# Designing a nanobody against GntX

The target is the DNA utilization protein GntX from Urinicoccus.

Target sequence: MNFLEIFQDHTCYLCREKEGAIPYLCPQCWDRLDFQPGHRQKNGRAIYTGFSYTGSLRKILTDYKFESKTYLAKTLAHLFIQVLGSMDLSQDLDGFVVVPSARQTLKKRGFDPMDLIGMEIHRLSGLSYYRGKLEKIKNTPLQLGLSAKEREVNLVQAFRAKDLEGKNILLLDDILTTGSTLYQASLALEEAGVNQVYPVSLSA

Starting nanobody, numbered sequentially along the chain: EVQLQASGGGLVQAGGSLRLSCAASRSIDDMLIMGWYRQAPGKQRELVASILGGSIRYYPDSVKGRFAISRDNAENTVYLQMNSLKPEDTAVYYCNTEDVRGQDFWGQGTQVTVSS

Folding the sequences together gives this model.
């Protein structure tokens, strides 16, 4: 019996009133998450999006990433599955990668948020998770006063990919803001010979 | 509370084809992940195809290019088209579906036997 199963109460993470055992949300709280599937454009590239980054989903993501509530990776993976299920793709996929944390951020936090979610998506769907095949090789320091354009320059060549030649893959991230991260990661995958990249954000 | 029934199995010669059907007792519109698994005697159950939503399909290398999963929500049915069958494909085949909240449902299996 694992530690998380022993310490989890059986109530919904959000309302604390109804049954919420895996994935930790009752149906009513799940249905109240603002699911608005669609696309955003970044430099001519479509990025798929699912949920609005507001209210309860913001709380879940914040608690997961900054309060180390890592069991919420299962919740977030199920929400990702809902986003993926809304997509209309005409070809079979080989699998997926996630946007990785920089190595220094990993040491500080003690886990990689998207990696945990990725392992749960693999467990749920069977899709191959090409773990470690996309890496973030820059750790861009905070620079006060940077414009959106200057922040984009700092992300240029921040990613490296390997061993993915000819594959059709999803590229997953949790929060879409400017789209610069997903755009630069997509370019790195294409430079490494990936046939088709489908960038997807859980929320925007 | 969905019941799944897999059918369409049987005996077939190597190189042949079969189509399995998985009929659900109710609407599958809310079933986000649907899959086919197989289990040979003395082996663990293994995934051979999954479909996520209406369009995202996955196959392990052992069956890729030979097997095709599809779903027909109007008929509440999931299919597995199996081509170029090999003796190592001999197993009991099970269908599975999972809703958006992660509750999963399993059908009874159908036997597929591929003779050399």
């Amino acid at each position: 019996m694992n530690f998380l199963e022993i310490f989890q109460d059986h109530t919904c993470y959000l309302c604390r009133e109804k049954e919420g055992a895996i994935p930790y949300l009752c149906p009513q709280c799940w249905d109240r998450l603002d699911f608005q599937p669609g696309h955003r454009q970044k430099n001519g590239r479509a990025i798929y999006t699912g949920f609005s980054y507001t209210g309860s989903l913001r709380k879940i993501l914040t608690d997961y990433k900054f309060e180390s509530k890592t069991y919420l990776a299962k919740t977030l993976a199920h929400l990702f599955i809902q986003v993926l299920g809304s997509m209309d793709l005409s070809q079979d996929l080989d699998g997926f990668v996630v946007v990785p944390s920089a190595r220094q951020t990993l040491k500080k936090r003690g886990f990689d948020p998207m990696d945990l979610i990725g392992m749960e998506i693999h467990r749920l769907s069977g899709l191959s998770y090409y773990r470690g095949k996309l890496e973030k090789i820059k750790n861009t320091p905070l620079q006060l006063g940077l414009s959106a354009k200057e922040r984009e320059v700092n992300l240029v060549q921040a990613f490296r990919a390997k061993d993915l030649e000819g594959k059709n893959i999803l590229l997953l991230d949790d929060i879409l803001t400017t789209g610069s991260t997903l755009y630069q990661a997509s370019l790195a995958l294409e430079e490494a010979g990936v046939n088709q990249v489908y960038p997807v954000s859980l929320s925007a | 509370e969905v019941q799944l029934q897999a059918s369409g199995g049987g005996l077939v010669q190597a190189g042949g084809s079969l189509r399995l059907s998985c009929a659900a007792s109710r609407s599958i519109d809310d079933m986000l992940i649907m899959g086919w698994y197989r289990q040979a005697p003395g082996k663990q159950r293994e995934l051979v195809a999954s479909i996520l939503g209406g369009s995202i399909r996955y196959y392990p290398d052992s069956v890729k290019g030979r097997f095709a999963i599809s779903r027909d929500n109007a008929e509440n049915t999931v299919y597995l088209q199996m081509n170029s069958l090999k003796p190592e494909d001999t197993a009991v085949y099970y269908c599975n579906t999972e809703d958006v909240r992660g509750q999963d449902f399993w059908g009874q299996g159908t036997q597929v036997t591929v003779s050399s």

All structures and changes in binding described here are computed predictions, not measurements.

## Design 1

Q: Binder Tyr58 rests against target Gly126 and Leu127, Val100 grazes target Trp30 and His78, and Arg101 meets target Pro27. What does p.Tyr58Pro/p.Val100Ser/p.Arg101Thr do to the interaction?

A: It is predicted to loosen it, so the starting design stays. No reliable pose emerges, though proline may distort the binder's backbone.

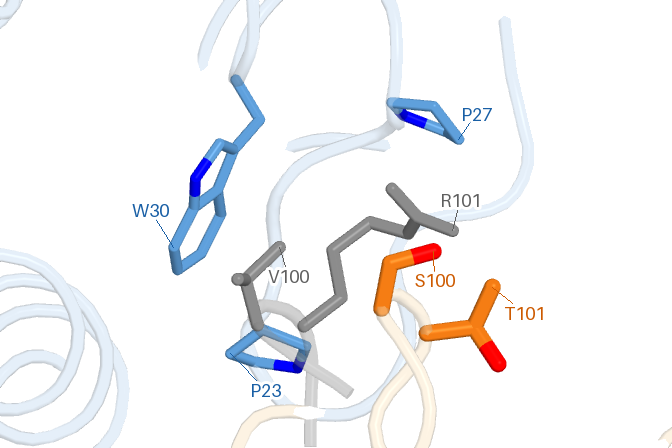
Binder p.Arg101Thr/p.Val100Ser overlaid on the earlier pose, with old side chains gray, new ones orange, and target Pro23, Pro27 and Trp30 blue. Throughout, dashed lines are the polar contacts of just the one model drawn; the text goes by what most predictions agree on, which may be fewer bonds.

## Design 2

Q: Binder Leu32 touches target Ile81 and Gln82, Ser55 hydrogen-bonds to the target backbone at Met87 and Leu89, and Asp99 has no steady partner. Is p.Leu32Ile/p.Ser55Asp/p.Asp99Asn a stronger or weaker binder than the start?

A: Much stronger, by prediction, and all three substitutions carry forward. In CDR2, Asp55 hydrogen-bonds to target Ser90 and the Gln91 backbone, while binder Arg57 gains a salt bridge with target Asp92. This new grip plausibly explains the gain, since contacts at 32 and 99 are unchanged, but no substitution is tested alone.

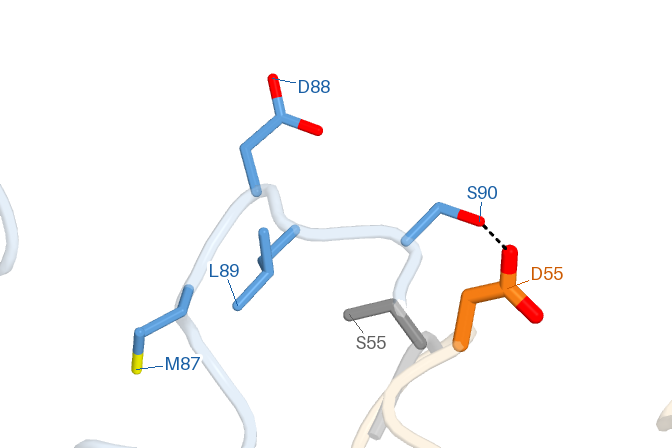
Binder p.Ser55Asp beside target Met87, Asp88, Leu89 and Ser90.

## Design 3

Q: Binder Ile32 contacts target Ile81 and Gln82, and Gly53 brushes target Gly85. How would you describe the impact of p.Ile32Leu/p.Gly53Asp on binding?

A: Strongly negative, the prediction suggests, so Design 2 stays. The pose is uncertain. The start accommodates Leu32, so suspicion falls on aspartate crowding the target helix.

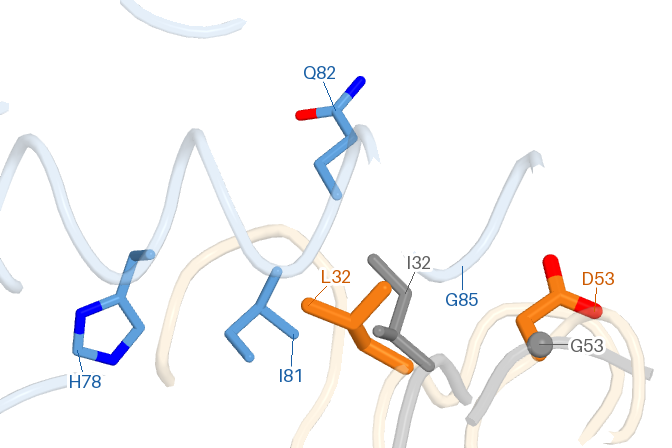
Binder p.Ile32Leu/p.Gly53Asp near target Ile81, Gln82 and Gly85.

## Design 4

Q: Binder Ile33 touches target Ile81 and Leu124, Leu52 meets target Leu84 and Ser125, and Tyr58 hydrogen-bonds to target Ser128. What's the binding verdict on p.Ile33Leu/p.Leu52Gln/p.Tyr58Ile?

A: Unfavorable: much weaker predicted binding, without a dependable pose. Making position 52 polar and removing the tyrosine ring and hydroxyl may both contribute.

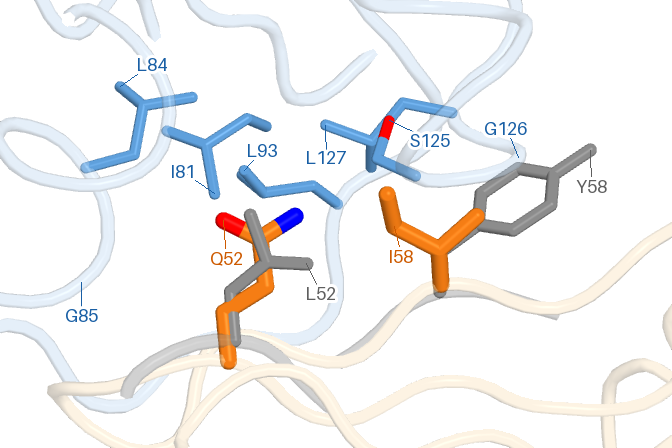
Binder p.Leu52Gln/p.Tyr58Ile overlaid on the earlier pose, near target Leu84, Ser125 and Leu127.

## Design 5

Q: Binder Asp30 and Met34 lack steady target contacts, while Asp55 bonds to target Ser90 and Gln91. Is binding lower or higher after p.Asp30Asn/p.Met34Ala/p.Asp55Ile?

A: Far lower, as modelled, with no trustworthy pose. Isoleucine's side chain cannot hydrogen-bond, and alanine might leave the nanobody's core underfilled.

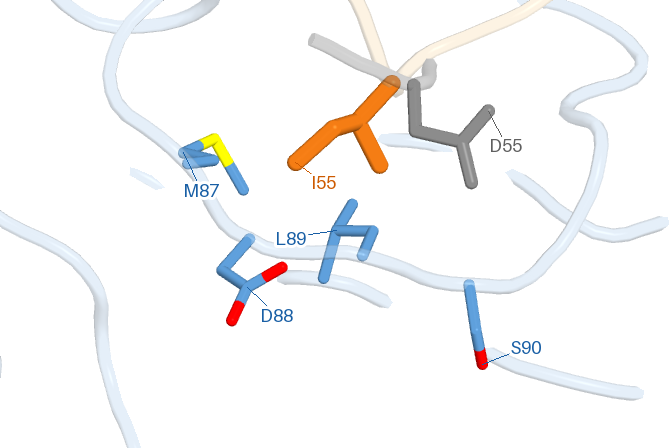
Binder p.Asp55Ile beside target Met87 through Ser90.

## Design 6

Q: Binder Asp55 holds target Ser90, and Tyr58 lies against target Asp94, Gly126 and Leu127. What does p.Asp55Ile/p.Tyr58Gln do to binding?

A: It is expected to impair binding severely, so Design 2 remains the best design so far. The binder cannot be placed reliably, perhaps because its hold on two target loops is disturbed at once.

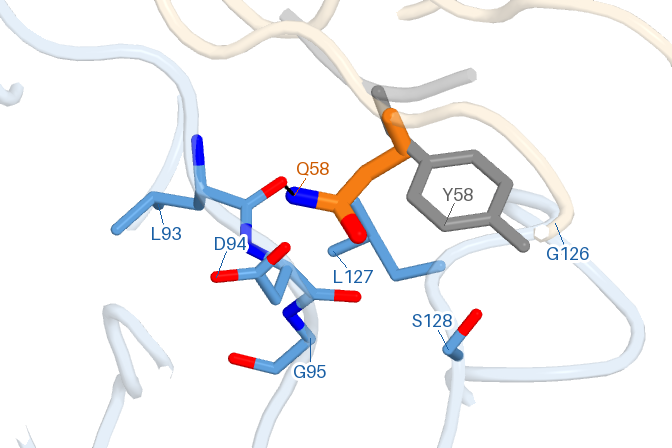
Binder p.Tyr58Gln near target Asp94, Gly126, Leu127 and Ser128.

## Design 7

Q: Binder Gly54 grazes target Gly85, and Ile56 sits among target Met87, Leu89 and Leu93. What does p.Gly54Arg/p.Ile56Leu do to the interaction?

A: It tightens the modelled interaction, and both substitutions are kept. Arg54 forms a salt bridge with target Asp88 and Leu56 retains the hydrophobic partners, though binder Ser50 loses its bond to target Ser125. Either the added charge or leucine's shape could be responsible.

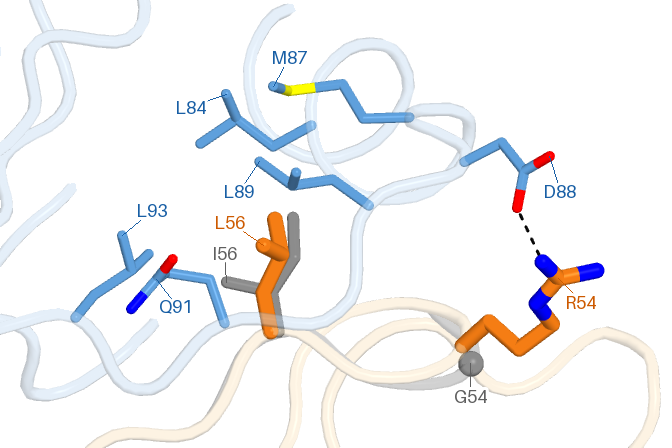
Binder p.Gly54Arg/p.Ile56Leu with target Met87, Asp88, Leu89 and Leu93.

## Design 8

Q: In the binder's CDR3, Glu98 skims target His78 and Leu124, and Gly102 skims target Ile22 and His78. Is p.Glu98Arg/p.Gly102Thr a stronger or weaker binder than the best design so far?

A: Stronger, as computed, and both carry forward. Arg98 hydrogen-bonds to the backbone of target Leu124, while Thr102 has no steady partner. Binder Ser50 regains its bond, Val100 reaches target Ile81, and Arg101 leaves target Pro27. Arginine, a long hydrogen-bond donor, probably suits this helix end, although its effect is not isolated.

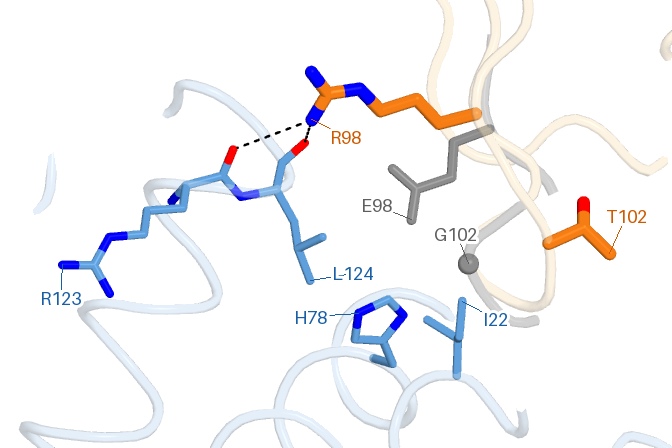
Binder p.Glu98Arg/p.Gly102Thr with target Ile22, His78, Arg123 and Leu124.

## Design 9

Q: Binder Leu52 leans on target Leu84, and Val100 on target Trp30 and Ile81. How would you describe the impact of p.Leu52Ala/p.Val100Glu?

A: Strongly negative, by prediction, so Design 8 stays. Ala52 only brushes target Leu84 and Gly85, and Glu100 hardly reaches target Trp30 and Gln82. Alanine seems too short, and glutamate too polar, for these hydrophobic surfaces.

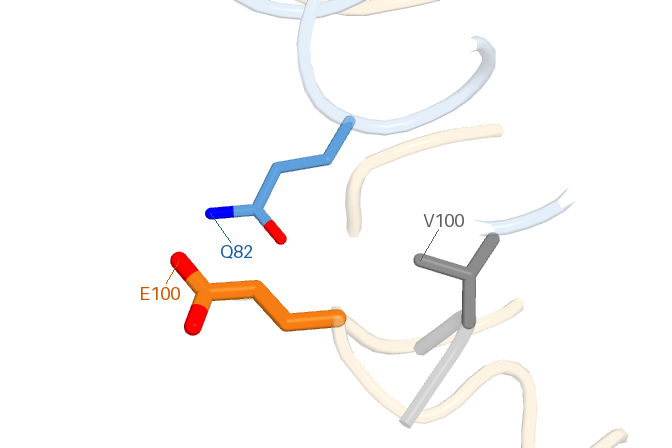
Binder p.Val100Glu near target Gln82, with the old binder overlaid on the new pose.

## Design 10

Q: Binder Asp55 bonds to target Ser90 and Gln91, while Arg101 touches target Trp30 and pairs with Asp31. What's the binding verdict on p.Asp55Thr/p.Arg101Asp?

A: Unfavorable: weaker predicted binding. Thr55 bonds to the target backbone at Met87 and Leu89, binder Arg57 loses its bonds to target Ser90 and Gln91, and Asp101 finds no steady partner. The shifted loop contacts and the reversed charge near target Asp31 may both matter.

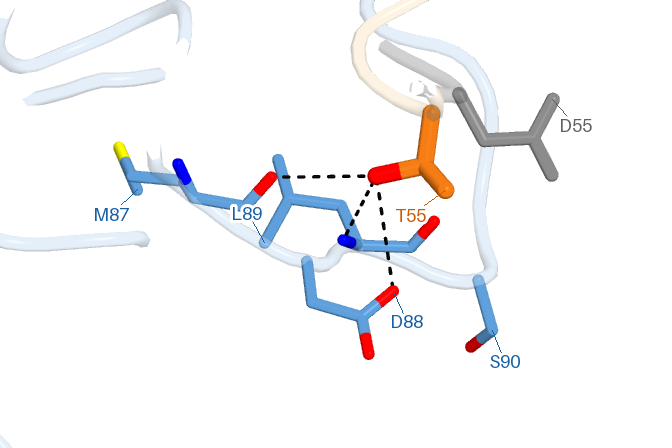
Binder p.Asp55Thr beside target Met87 through Ser90.

## Design 11

Q: Binder Asp55 holds target Ser90, and Val100 contacts target Trp30, His78 and Ile81. Is binding lower or higher after p.Asp55Val/p.Val100Leu?

A: Much lower, as computed. Val55 rests on target Asp88 and Leu89, and Leu100 on target His78 and Ile81. Neither position 55 nor binder Arg57 now bonds to target Ser90, which likely contributes to the loss.

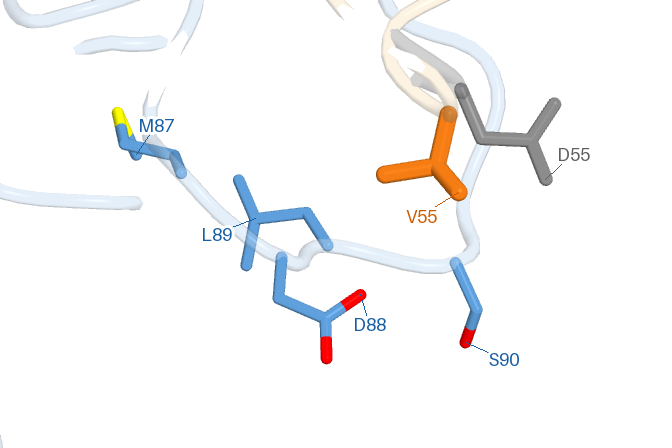
Binder p.Asp55Val beside target Met87 through Ser90.

## Design 12

Q: Binder Ile32 meets target Ile81 and Gln82, and Asp55 bonds to target Ser90 and Gln91. What does p.Ile32Leu/p.Asp55Ser do to binding?

A: It impairs predicted binding. Leu32 keeps the same partners, but Ser55 returns to target Met87 and Leu89, and binder Arg57 loses its bonds to target Ser90 and Gln91. Serine behaves like threonine, suggesting that polarity alone cannot replace aspartate.

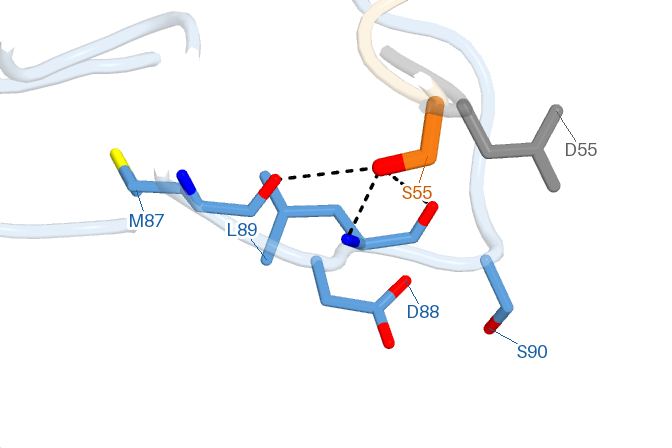
Binder p.Asp55Ser beside target Met87 through Ser90.

## Design 13

Q: Binder Leu56 nestles among target Met87, Leu89 and Leu93, and Arg98 bonds to target Leu124. What does p.Leu56Phe/p.Arg98Ile do to the interaction?

A: It greatly loosens the modelled interaction. Phe56 trades target Met87 for Gln91 and Leu127, and Ile98 cannot make arginine's hydrogen bond. Binder Asp55 loses its bonds and sits near the like-charged target Asp88, perhaps displaced by the bulky ring.

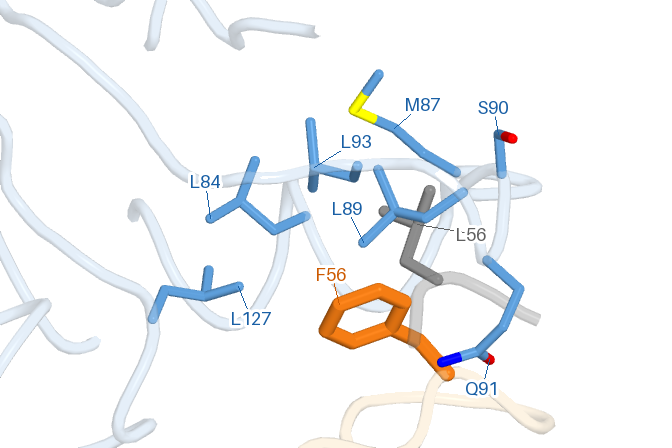
Binder p.Leu56Phe among target Met87, Leu89, Leu93 and Leu127.

## Design 14

Q: Binder Leu56 contacts target Met87, Leu89 and Leu93, Arg57 pairs with target Asp92, and Tyr58 bonds to target Ser128. Is p.Leu56Tyr/p.Arg57Tyr/p.Tyr58Arg a stronger or weaker binder than the best design so far?

A: Far weaker, by prediction. No reliable pose shows why, but three neighboring side chains that engage the target all change in size and chemistry.

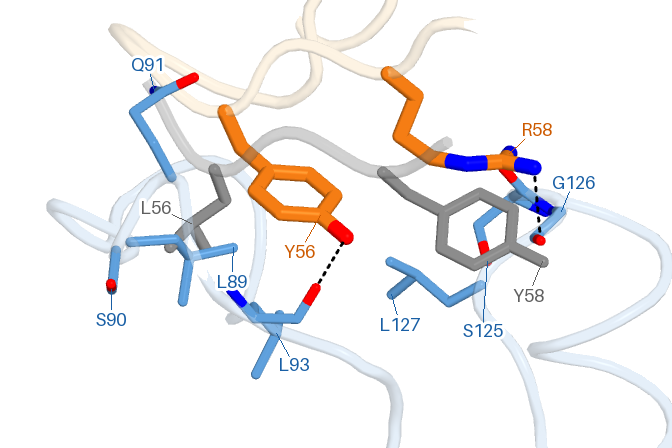
Binder p.Leu56Tyr/p.Tyr58Arg near target Leu89, Leu93, Gly126 and Leu127.

## Design 15

Q: Binder Arg57 and Arg101 form salt bridges with target Asp92 and Asp31, respectively. How would you describe the impact of p.Arg57Asn/p.Arg101Trp?

A: Negative, according to the prediction. Asn57 keeps the backbone bonds to target Gln91 and Leu93 and hydrogen-bonds to Asp92, while Trp101 lies against target Pro27 and Trp30. These contacts apparently fail to make up for two salt bridges.

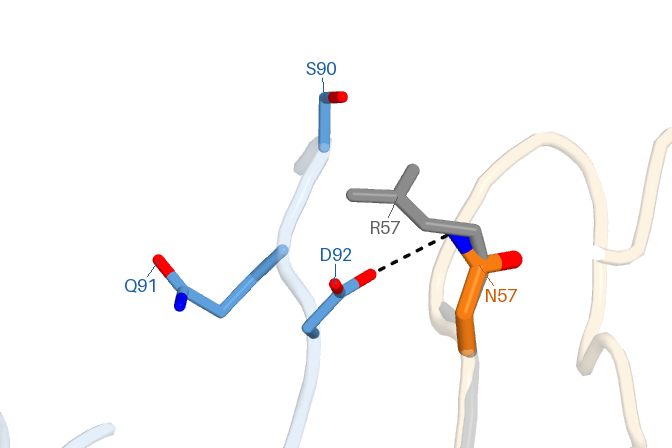
Binder p.Arg57Asn beside target Ser90, Gln91 and Asp92.

## Design 16

Q: In the best design so far, binder Arg54 only grazes target Gly85, Leu56 touches target Met87, Leu89 and Leu93, and Arg57 pairs with target Asp92. What's the binding verdict on p.Arg54Glu/p.Leu56Trp/p.Arg57Glu?

A: Unfavorable: much weaker computed binding, with an uncertain pose. The acidic target loop may repel both glutamates, and tryptophan may be too large.

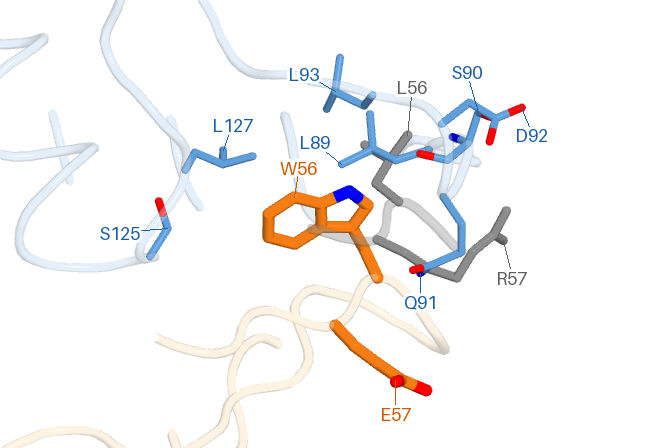
Binder p.Leu56Trp/p.Arg57Glu near target Leu89, Asp92 and Leu93.

## Design 17

Q: Binder Leu56 lies against target Met87, Leu89 and Leu93, and Val100 against target Trp30 and Ile81. Is binding lower or higher after p.Leu56Thr/p.Val100Leu?

A: Lower, as modelled. Thr56 still touches both leucines and bonds to the backbone of target Met87, Leu100 trades target Ile81 for Gln82, and binder Asp55 loses its bond to target Ser90. Poorer hydrophobic packing may outweigh the new bond.

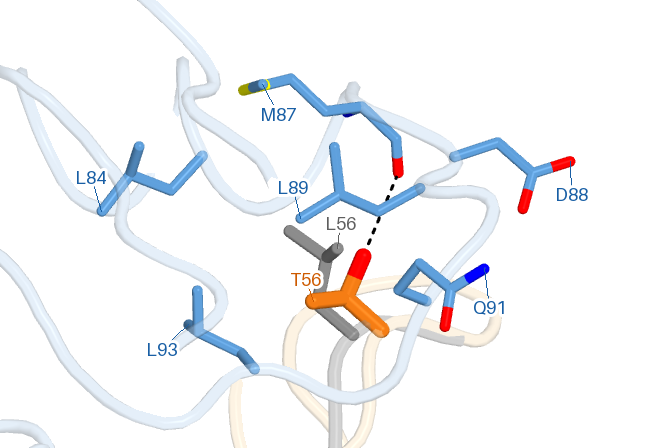
Binder p.Leu56Thr among target Met87, Leu89 and Leu93.

## Design 18

Q: Binder Gly53 brushes target Gly85, and Asp55 bonds to target Ser90 and Gln91. What does p.Gly53Leu/p.Asp55Thr do to binding?

A: It is predicted to impair binding severely, leaving no dependable pose. Design 10 keeps a pose with Thr55, so position 53 may lack room for a side chain, as Design 3 also suggests.

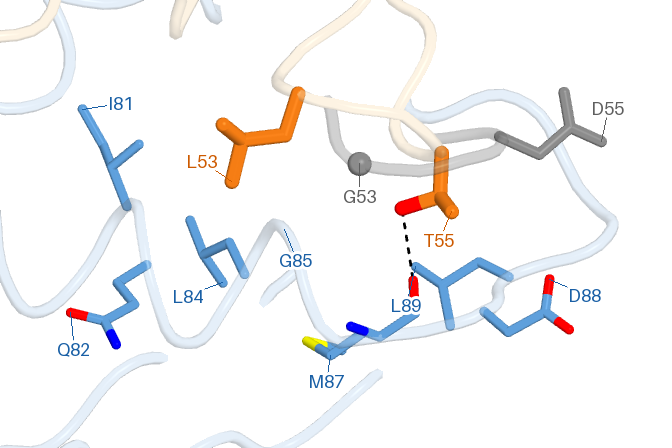
Binder p.Gly53Leu/p.Asp55Thr near target Leu84, Gly85, Met87 and Leu89.

## The overall best design

Design 8 comes out best, with far better predicted binding than the start. It carries p.Leu32Ile/p.Gly54Arg/p.Ser55Asp/p.Ile56Leu/p.Glu98Arg/p.Asp99Asn/p.Gly102Thr.

Final sequence: EVQLQASGGGLVQAGGSLRLSCAASRSIDDMIIMGWYRQAPGKQRELVASILGRDLRYYPDSVKGRFAISRDNAENTVYLQMNSLKPEDTAVYYCNTRNVRTQDFWGQGTQVTVSS

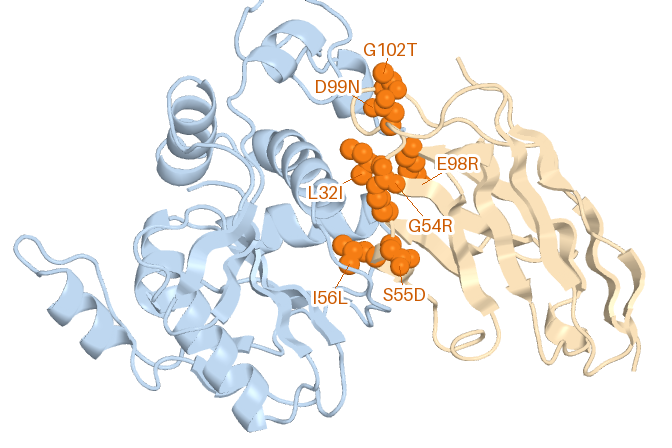
The final complex, with the target pale blue, the binder pale orange, and side chains that differ from the start as orange spheres.

## What this target wants

The predictions favor a binder whose CDR2 runs along the target loop from Met87 to Asp94. That means aspartate at 55 to bond with target Ser90, leucine at 56 for the hydrophobic cluster, arginine at 57 for target Asp92, and tyrosine at 58 to span target Asp94 and Gly126 through Ser128. The binder's framework Lys64 adds a salt bridge with target Asp94.

Against the target helices, they favor aliphatic side chains at binder positions 32, 33, 52 and 100, with Arg98 reaching the backbone of target Leu124 and Arg101 pairing with target Asp31.

They disfavor replacing binder Gly53, Asp55 or Tyr58, placing aromatic or polar residues at 56, shrinking Leu52 or making it polar, enlarging Val100, and putting acids at 57, 100 or 101. Every design combines substitutions, so each of these preferences remains an inference.